Substitutions in a nanobody designed against a Capnocytophaga DUF1493 family protein

Target, a DUF1493 family protein from Capnocytophaga: MREELQQLIEKFVGKEAFSSQTALNKELHIEGDDAEDLLVAFSEAFEVDISDFPFDDYFYSESKVPYLWFIKFLGLGKEKKPFYIYQLETAIKIKRLL

Starting nanobody, numbered sequentially along the chain: QVQLQESGGGLVQPGGSLRLSCAASGFKRRAGTMSWVRQAPGEGREWVSRIDWLLGRTYYADSVKGRFTIARDNVKNTLYLLMDSLKSDDTAVYYCARREYRIRGGSYYDYWGQGTQVTVSS

Here is the predicted structure of the unmutated complex.
């Protein structure tokens, strides 16, 4: 994992351990505006096109973040695809996040 | 609401130095870019420098590399442009600008300050 990518992710999760196989949403619980901020900052720093990224397939909107524990407790949450850190690593190589 | 206010402009001799400031407030997003853009009388706007707000990466136009330094103060939410070795063709109104990308809307939002005059004259 590139040092700059690790530093970016650490701004959102602090000292929590993670690897290329860690899911940002499922394991690090990055959602809503934090998820958008992370991806936009990633795009800016690594010059990666994110304009076609299907955000809502992976991340909940900010309006739902305060209720996620409750929604999941009741089994009402939409199924979201896991978003792995290695997808960011791949995006750096091809200059596009899909 | 995002508000940007520049200060620190003035009259300086060639070879002199100035520090411009841009007080920023009202943005809720951690990502985005901040820029200095200048406009000389009768000319279009010319990009000068950019900083990625979250990570702090900096970028410069070739015309100012080695002479200008962009910096930020995260505590005061203030952007700086440190200008050294000023030349007469650096004379312009200098604007602070912020750009935010919204993934879900697929669009950019641009915010501009009112500008501060820099005049380099002997």
């Amino acid at each position: 994992m590139r040092e700059e990518l690790q530093q970016l992710i650490e701004k959102f999760v602090g000292k929590e351990a993670f690897s290329s196989q860690t899911a940002l949403n499922k394991e690090l619980h990055i959602e809503g505006d934090d998820a958008e901020d992370l991806l936009v900052a990633f795009s800016e720093a690594f010059e990666v096109d994110i304009s076609d990224f299907p955000f809502d397939d992976y991340f909940y909107s900010e309006s739902k973040v305060p209720y996620l524990w409750f929604i999941k407790f009741l089994g009402l949450g939409k199924e979201k695809k896991p978003f792995y850190i290695y997808q960011l690593e791949t995006a750096i190589k091809i200059k596009r996040l899909l | 609401q995002v508000q940007l206010q520049e200060s620190g402009g003035g009259l300086v001799q060639p070879g002199g130095s100035l520090r411009l400031s841009c007080a920023a407030s009202g943005f809720k997003r951690r990502a985005g870019t901040m820029s200095w853009v200048r406009q000389a009388p009768g000319e279009g706007r010319e990009w000068v420098s950019r900083i990625d707000w979250l990570l702090g990466r900096t970028y410069y136009a070739d015309s100012v590399k080695g002479r200008f330094t962009i910096a930020r103060d995260n505590v005061k939410n203030t952007l700086y442009l440190l200008m050294d070795s000023l030349k007469s063709d650096d004379t312009a109104v200098y604007y602070c600008a912020r750009r935010e990308y919204r993934i879900r809307g697929g669009s950019y939002y641009d915010y501009w300050g009112q500008g501060t005059q820099v005049t380099v004259s002997s």

All structures and outcomes here were predicted by computation, and none was checked by experiment.

1. Y101Q/I103L/R104N, in CDR3, was predicted to be very harmful relative to the starting nanobody, the first template. Binder Tyr101 and Ile103 had covered a hydrophobic target patch around Val40 and Ile50, while Arg104 had paired with target Asp56. The variant could not be placed reliably on the target. A poorer fit to the patch or the lost charge may have been responsible, but the substitutions could not be judged separately.

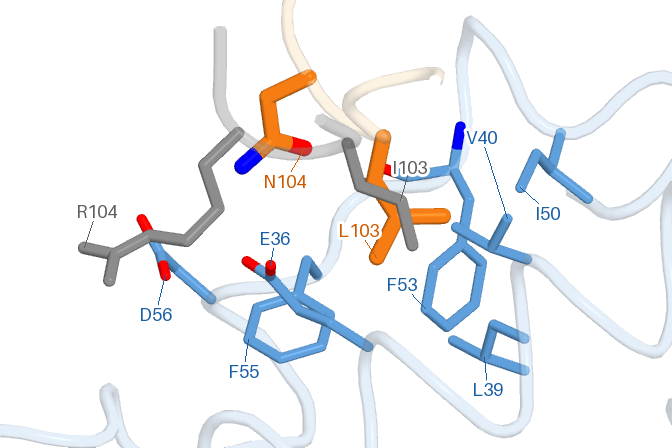
I103L and R104N near target Glu36, Val40, Phe55 and Asp56, with old side chains gray, new ones orange and target residues blue. These views use one predicted model apiece and draw its polar contacts as dashes; the text follows the consensus of the predictions, so the two can differ.

2. T33I, in CDR1, was predicted to be harmful. Binder Thr33 had rested against target Glu44, and with isoleucine the binding geometry became uncertain. Both side chains branch at the beta carbon, so the extra bulk or the loss of a hydroxyl beside an acidic residue was the likelier problem.

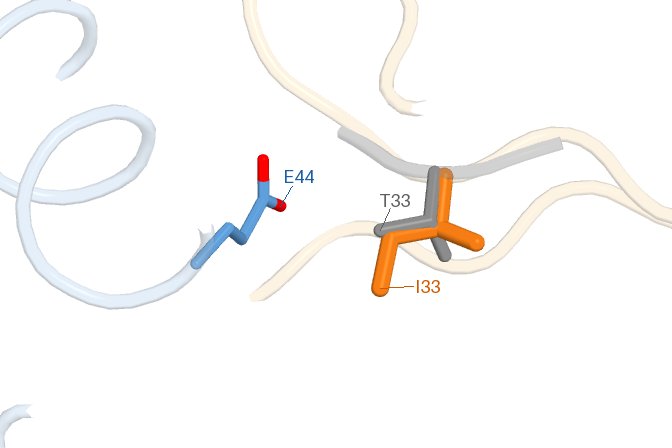
T33I beside target Glu44.

3. R57N, in CDR2, was predicted to be very helpful, and this design became the template. Binder Arg57 had lain against target Ala45 and hydrogen-bonded to its backbone, whereas Asn57 only grazed it. Elsewhere, binder Arg50 gained a hydrogen bond to the backbone of target Glu44, and binder Arg30 lost its salt bridge to target Asp34. The shorter side chain may have let the loop settle better, though the contacts did not fully explain so large a gain.

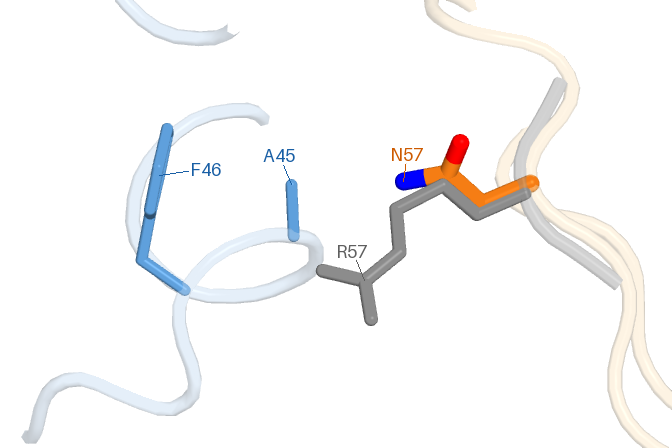
R57N beside target Ala45 and Phe46.

4. For L54D, in CDR2, the predicted effect was very harmful. Binder Leu54 had nestled against target Lys11, Phe12 and Ala41, and the aspartate design had no dependable binding mode. Although a lysine was nearby, this site probably needed a nonpolar partner, since stripping water from a carboxylate to place it against phenylalanine and alanine is costly.

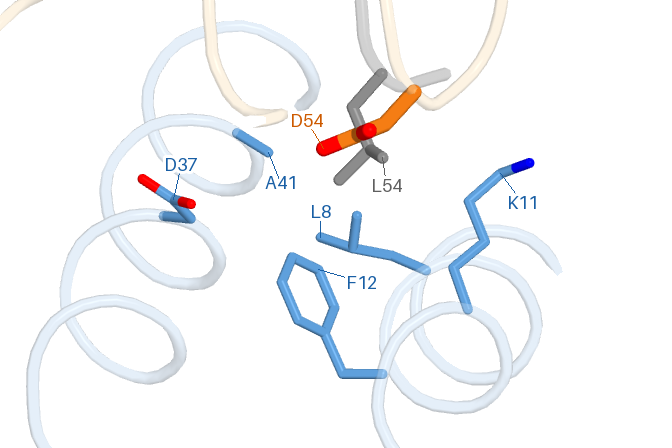
L54D among target Leu8, Lys11, Phe12 and Ala41.

5. I103Y was predicted to be very harmful. Binder Ile103 had fitted among target Glu36, Leu39, Val40, Ile50 and Phe55, with its backbone hydrogen-bonded to Glu36. This substitution alone left the complex poorly defined, suggesting that the mostly hydrophobic pocket could not take a long, rigid ring with a polar tip.

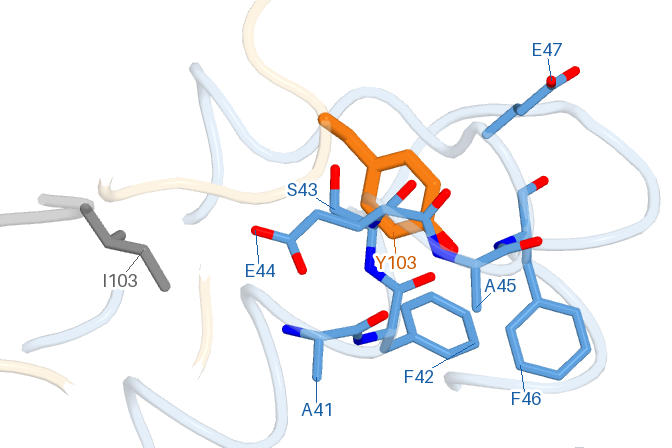
I103Y laid onto the earlier design's pose, with target residues Ala41 through Glu47.

6. The combination R30N/L54W/N57I came out as very harmful in the prediction. Binder Arg30 had touched target Phe12 and Asp37 and hydrogen-bonded to the backbone of Lys11. Binder Leu54 had shared the surface around target Phe12, while Asn57 had made little contact. No trustworthy complex emerged. Asparagine may have been too short to replace arginine, or tryptophan too large for the leucine site.

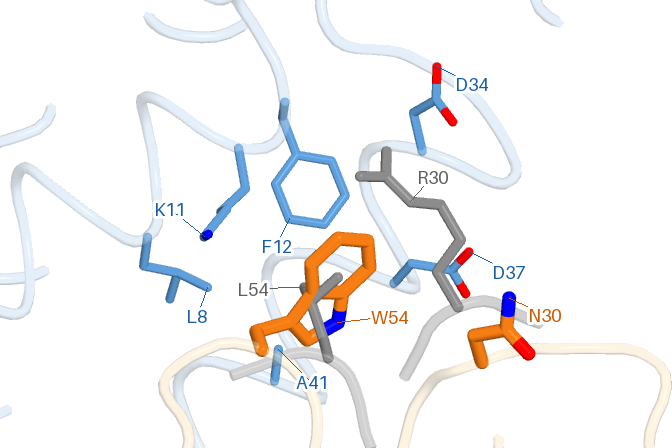
L54W and R30N near target Lys11, Phe12, Asp34 and Asp37.

7. R29H/R102K/R104F was predicted to be strongly harmful. In the template, binder Arg29 formed salt bridges with target Glu36 and Asp37, and binder Arg104 with target Asp33 and Glu36, while binder Arg102 only brushed the surface. The variant's placement was uncertain. Histidine is mostly neutral and phenylalanine uncharged, so lost pairing with this acidic stretch was a plausible cause.

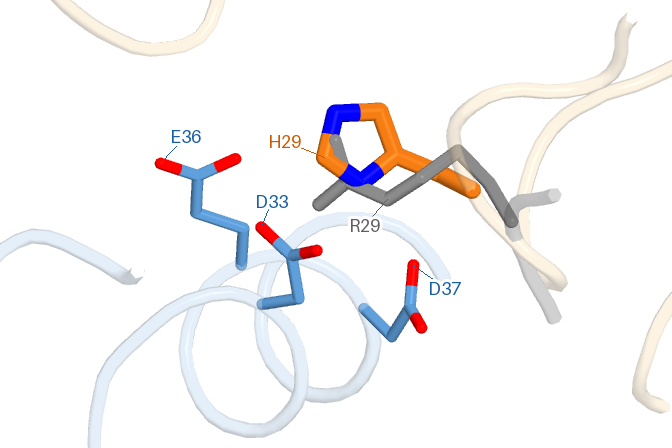
R29H facing target Asp33, Glu36 and Asp37.

8. L54I/G106N/Y108R was predicted to be helpful, and all three substitutions joined R57N in the template. Binder Ile54 kept leucine's contacts with target Lys11, Phe12 and Ala41. In CDR3, Asn106 came just within reach of target Ser51, and position 108 had no lasting contact before or after. Binder Leu55 picked up target Gln7, while binder Ala31 lost target Ala41 and binder Gly32 lost its backbone hydrogen bond to target Glu44. These mixed changes did not reveal the source of the gain.

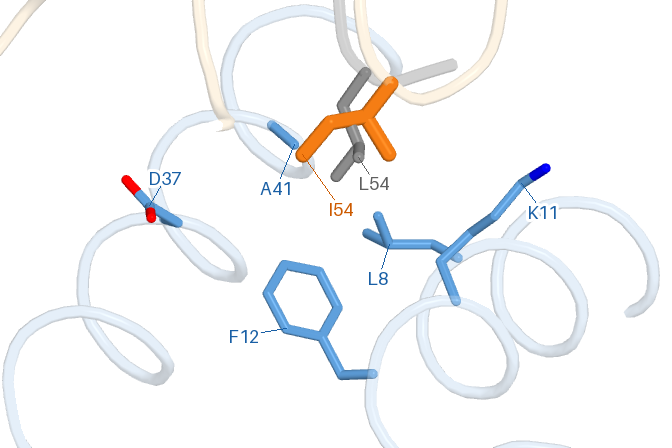
L54I among target Leu8, Lys11, Phe12 and Ala41.

9. With A31N/G32R/R104S, the prediction was very harmful. Binder Ala31 had sat against target Asp37 and Val40, and binder Gly32 had skimmed target Glu44. Binder Arg104, besides its salt bridges, had reached target Phe55 and the backbone of Ser61. The new contacts could not be established, but larger residues may have crowded CDR1, and serine has neither the reach nor the charge of arginine.

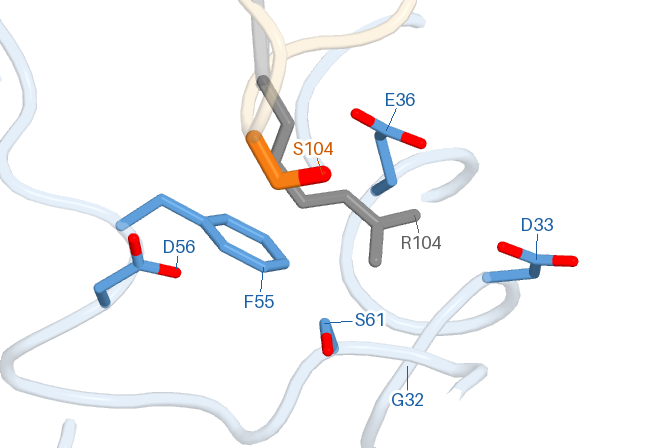
R104S near target Asp33, Glu36, Phe55 and Ser61.

10. R29H/I103W/R104V was predicted to be very harmful. It removed the binder arginines paired with target Asp33, Glu36 and Asp37, and put the largest side chain at the position that had filled the hydrophobic pocket. No convincing arrangement was found, which could have reflected lost charge, crowding or both.

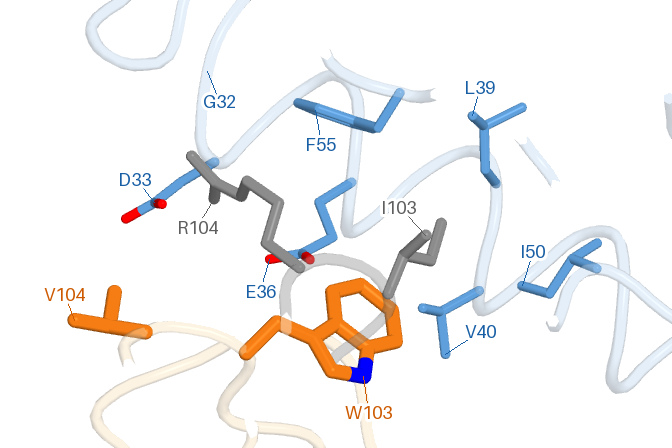
I103W and R104V laid onto the earlier design's pose, near target Asp33, Glu36, Val40 and Phe55.

11. The single substitution A31K was predicted to be severely harmful. The methyl group of binder Ala31 had been tucked against target Asp37 and Val40, and with lysine the nanobody had no well-defined position. Adding positive charge near an aspartate can look attractive, but there was probably too little room here for a long side chain.

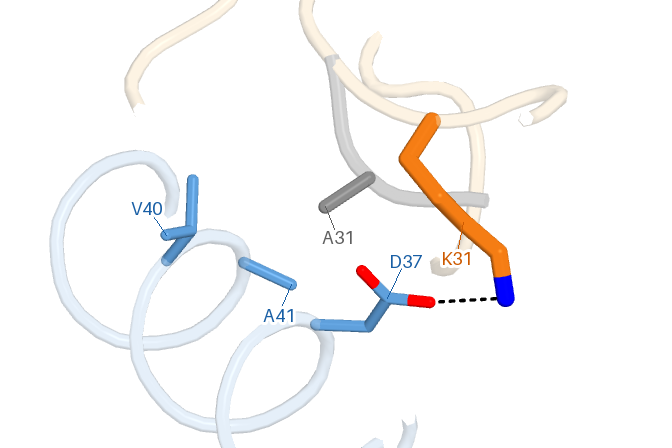
A31K against target Asp37, Val40 and Ala41.

12. Y101W was predicted to be very harmful. Binder Tyr101 had spanned target Val40 and Ile50, whereas tryptophan kept only Val40. Binder Arg30 regained its salt bridge to target Asp34 without rescuing the design. The larger ring apparently matched this patch less well, so being aromatic was not enough.

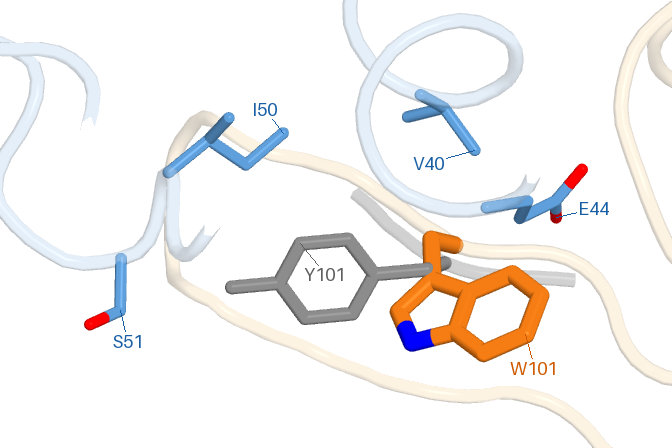
Y101W near target Val40, Glu44, Ile50 and Ser51.

13. L55I, in CDR2, was predicted to be harmless but essentially neutral, so the template kept leucine. Binder Leu55 had touched target Gln7 and Leu8, while isoleucine touched Leu8 and Ala45, and binder Asp52 came to rest against target Glu44. The position seemed to tolerate a similar aliphatic side chain that traded one neighbor for another.

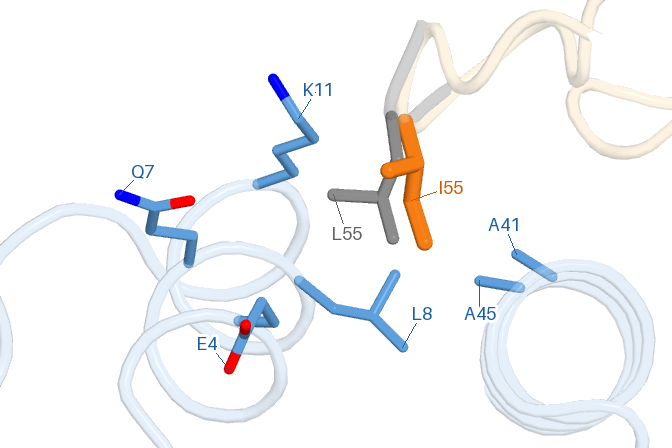
L55I near target Gln7, Leu8 and Ala45.

14. Together, R29T/Y59K/I103M were predicted to be harmful. Binder Thr29 offered a hydrogen bond to target Asp37 in place of arginine's salt bridges to Asp33, Glu36 and Asp37. In CDR2, Lys59 paired with target Glu47, where tyrosine had only skirted Glu44 and Ala45. Binder Met103 retained the pocket contacts and added target Phe53, and other CDR1 contacts shifted. The loss at position 29 may have outweighed these gains, although it was not tested alone.

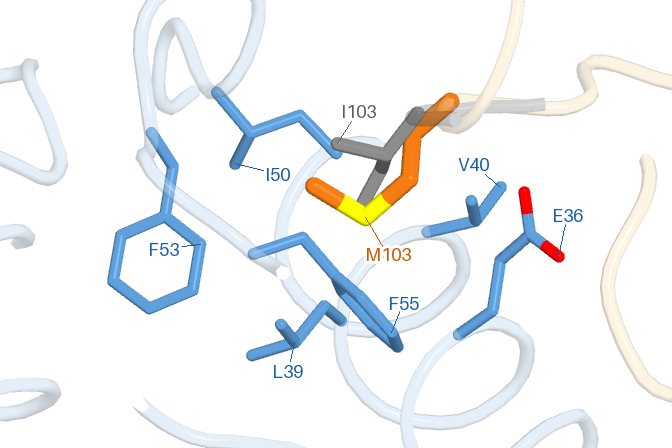
I103M among target Leu39, Val40, Ile50, Phe53 and Phe55.

15. D52F/I54W/I103H was predicted to be very harmful. Binder Asp52 had been close to the like charge of target Glu44, but any benefit from removing it was hidden in a design with no reliable fit. Rings also replaced binder Ile54, beside target Phe12, and binder Ile103, in the pocket, and may have disturbed both hydrophobic sites.

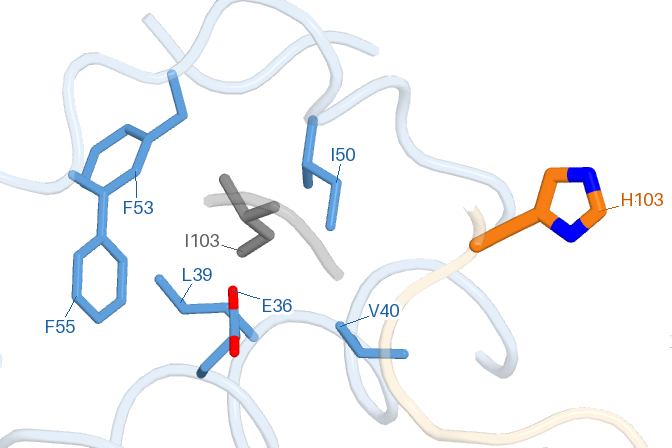
I103H laid onto the earlier design's pose, among target Leu39, Val40, Ile50 and Phe55.

16. The predicted effect of I54T/N57T/Y101M was very harmful. Binder Thr54 kept isoleucine's neighbors and added target Leu8, but brought a hydroxyl to a largely nonpolar site. Binder Thr57 lacked the hydrogen bond to target Glu4 that Asn57 made in this template, and binder Met101 held target Val40 but not Ile50. Binder Arg29 also lost some contact, while Arg30 again paired with target Asp34. The missing Ile50 contact echoed Y101W, though any of the substitutions could have contributed.

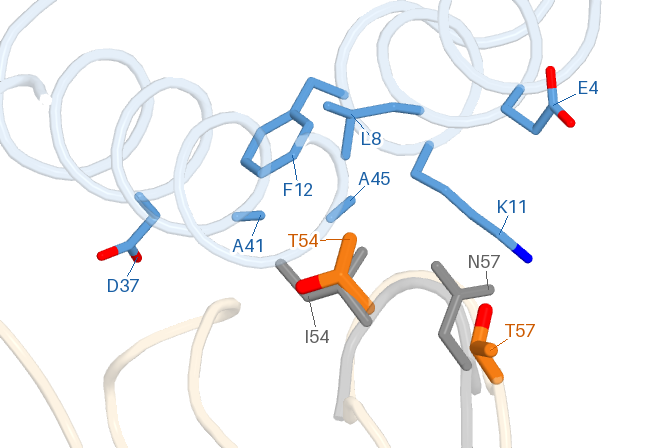
I54T and N57T near target Glu4, Leu8, Phe12 and Ala45.

17. I103H on its own was predicted to be very harmful. Where binder Ile103 had filled the space among target Leu39, Val40, Ile50 and Phe55, histidine gave no credible complex. A flat, polar ring presumably suited this pocket poorly, and it could have been enough to spoil design 15.

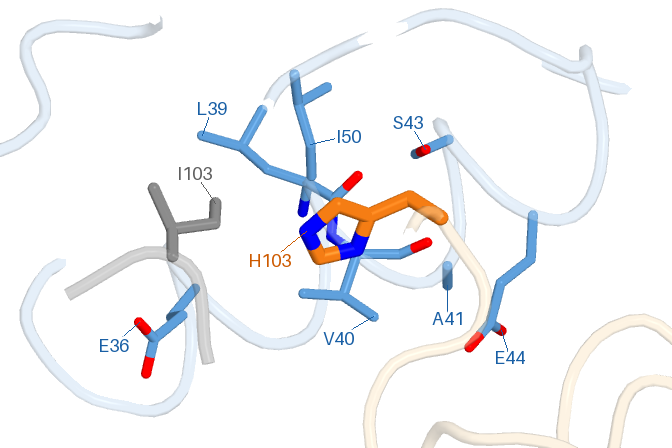
I103H laid onto the earlier design's pose, near target Glu36, Leu39, Val40 and Ile50.

18. N57D was predicted to be strongly harmful. Binder Asn57 had hydrogen-bonded to target Glu4, whereas aspartate only grazed target Ala45, and binder Leu55 lost touch with target Gln7. The two side chains are almost the same size, so the likely cause was exchanging a hydrogen-bond donor for a negative charge near a glutamate.

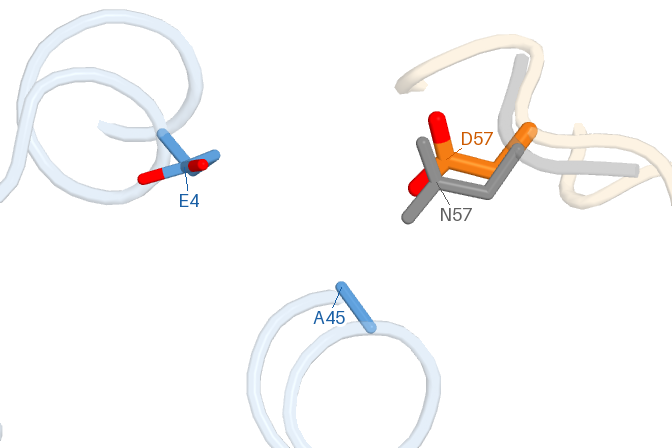
N57D with target Glu4 and Ala45.

The best design overall was design 8, which carried L54I/N57/G106N/Y108R, its Asn57 coming from R57N. It was predicted to be far better than the start, with a confidently modelled interface.

Its sequence: QVQLQESGGGLVQPGGSLRLSCAASGFKRRAGTMSWVRQAPGEGREWVSRIDWILGNTYYADSVKGRFTIARDNVKNTLYLLMDSLKSDDTAVYYCARREYRIRGNSRYDYWGQGTQVTVSS

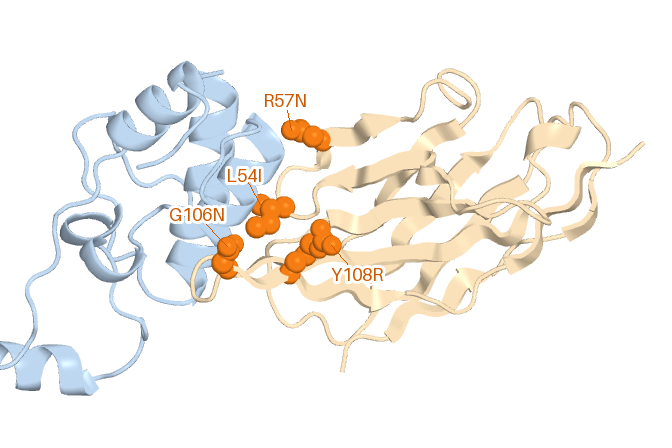
The whole final complex, with the target pale blue, the binder pale orange and side chains that differ from the start as orange spheres.

The predictions favored closely fitting side chains on two hydrophobic surfaces of the target. Binder Ile103 filled the pocket lined by target Leu39, Val40, Ile50 and Phe55, with binder Tyr101 alongside. Tyrosine or histidine at 103, or tryptophan at 101, was each very harmful alone. On the surface around target Leu8, Phe12 and Ala41, leucine or isoleucine suited binder positions 54 and 55, while aspartate at 54 did not.

Around these sites, the favored designs kept binder Arg29 and Arg104 facing the acidic stretch of target Asp33, Glu36 and Asp37, and binder Arg30 reaching the backbone of target Lys11. Every design that replaced one of these arginines fared worse, though always with other substitutions present. The predictions also preferred small residues in CDR1, with alanine over lysine at 31 and threonine over isoleucine at 33, and neutral asparagine over either arginine or aspartate at 57. They argued against adding bulk at close-fitting positions, and against adding a charge merely because an opposite one lay nearby.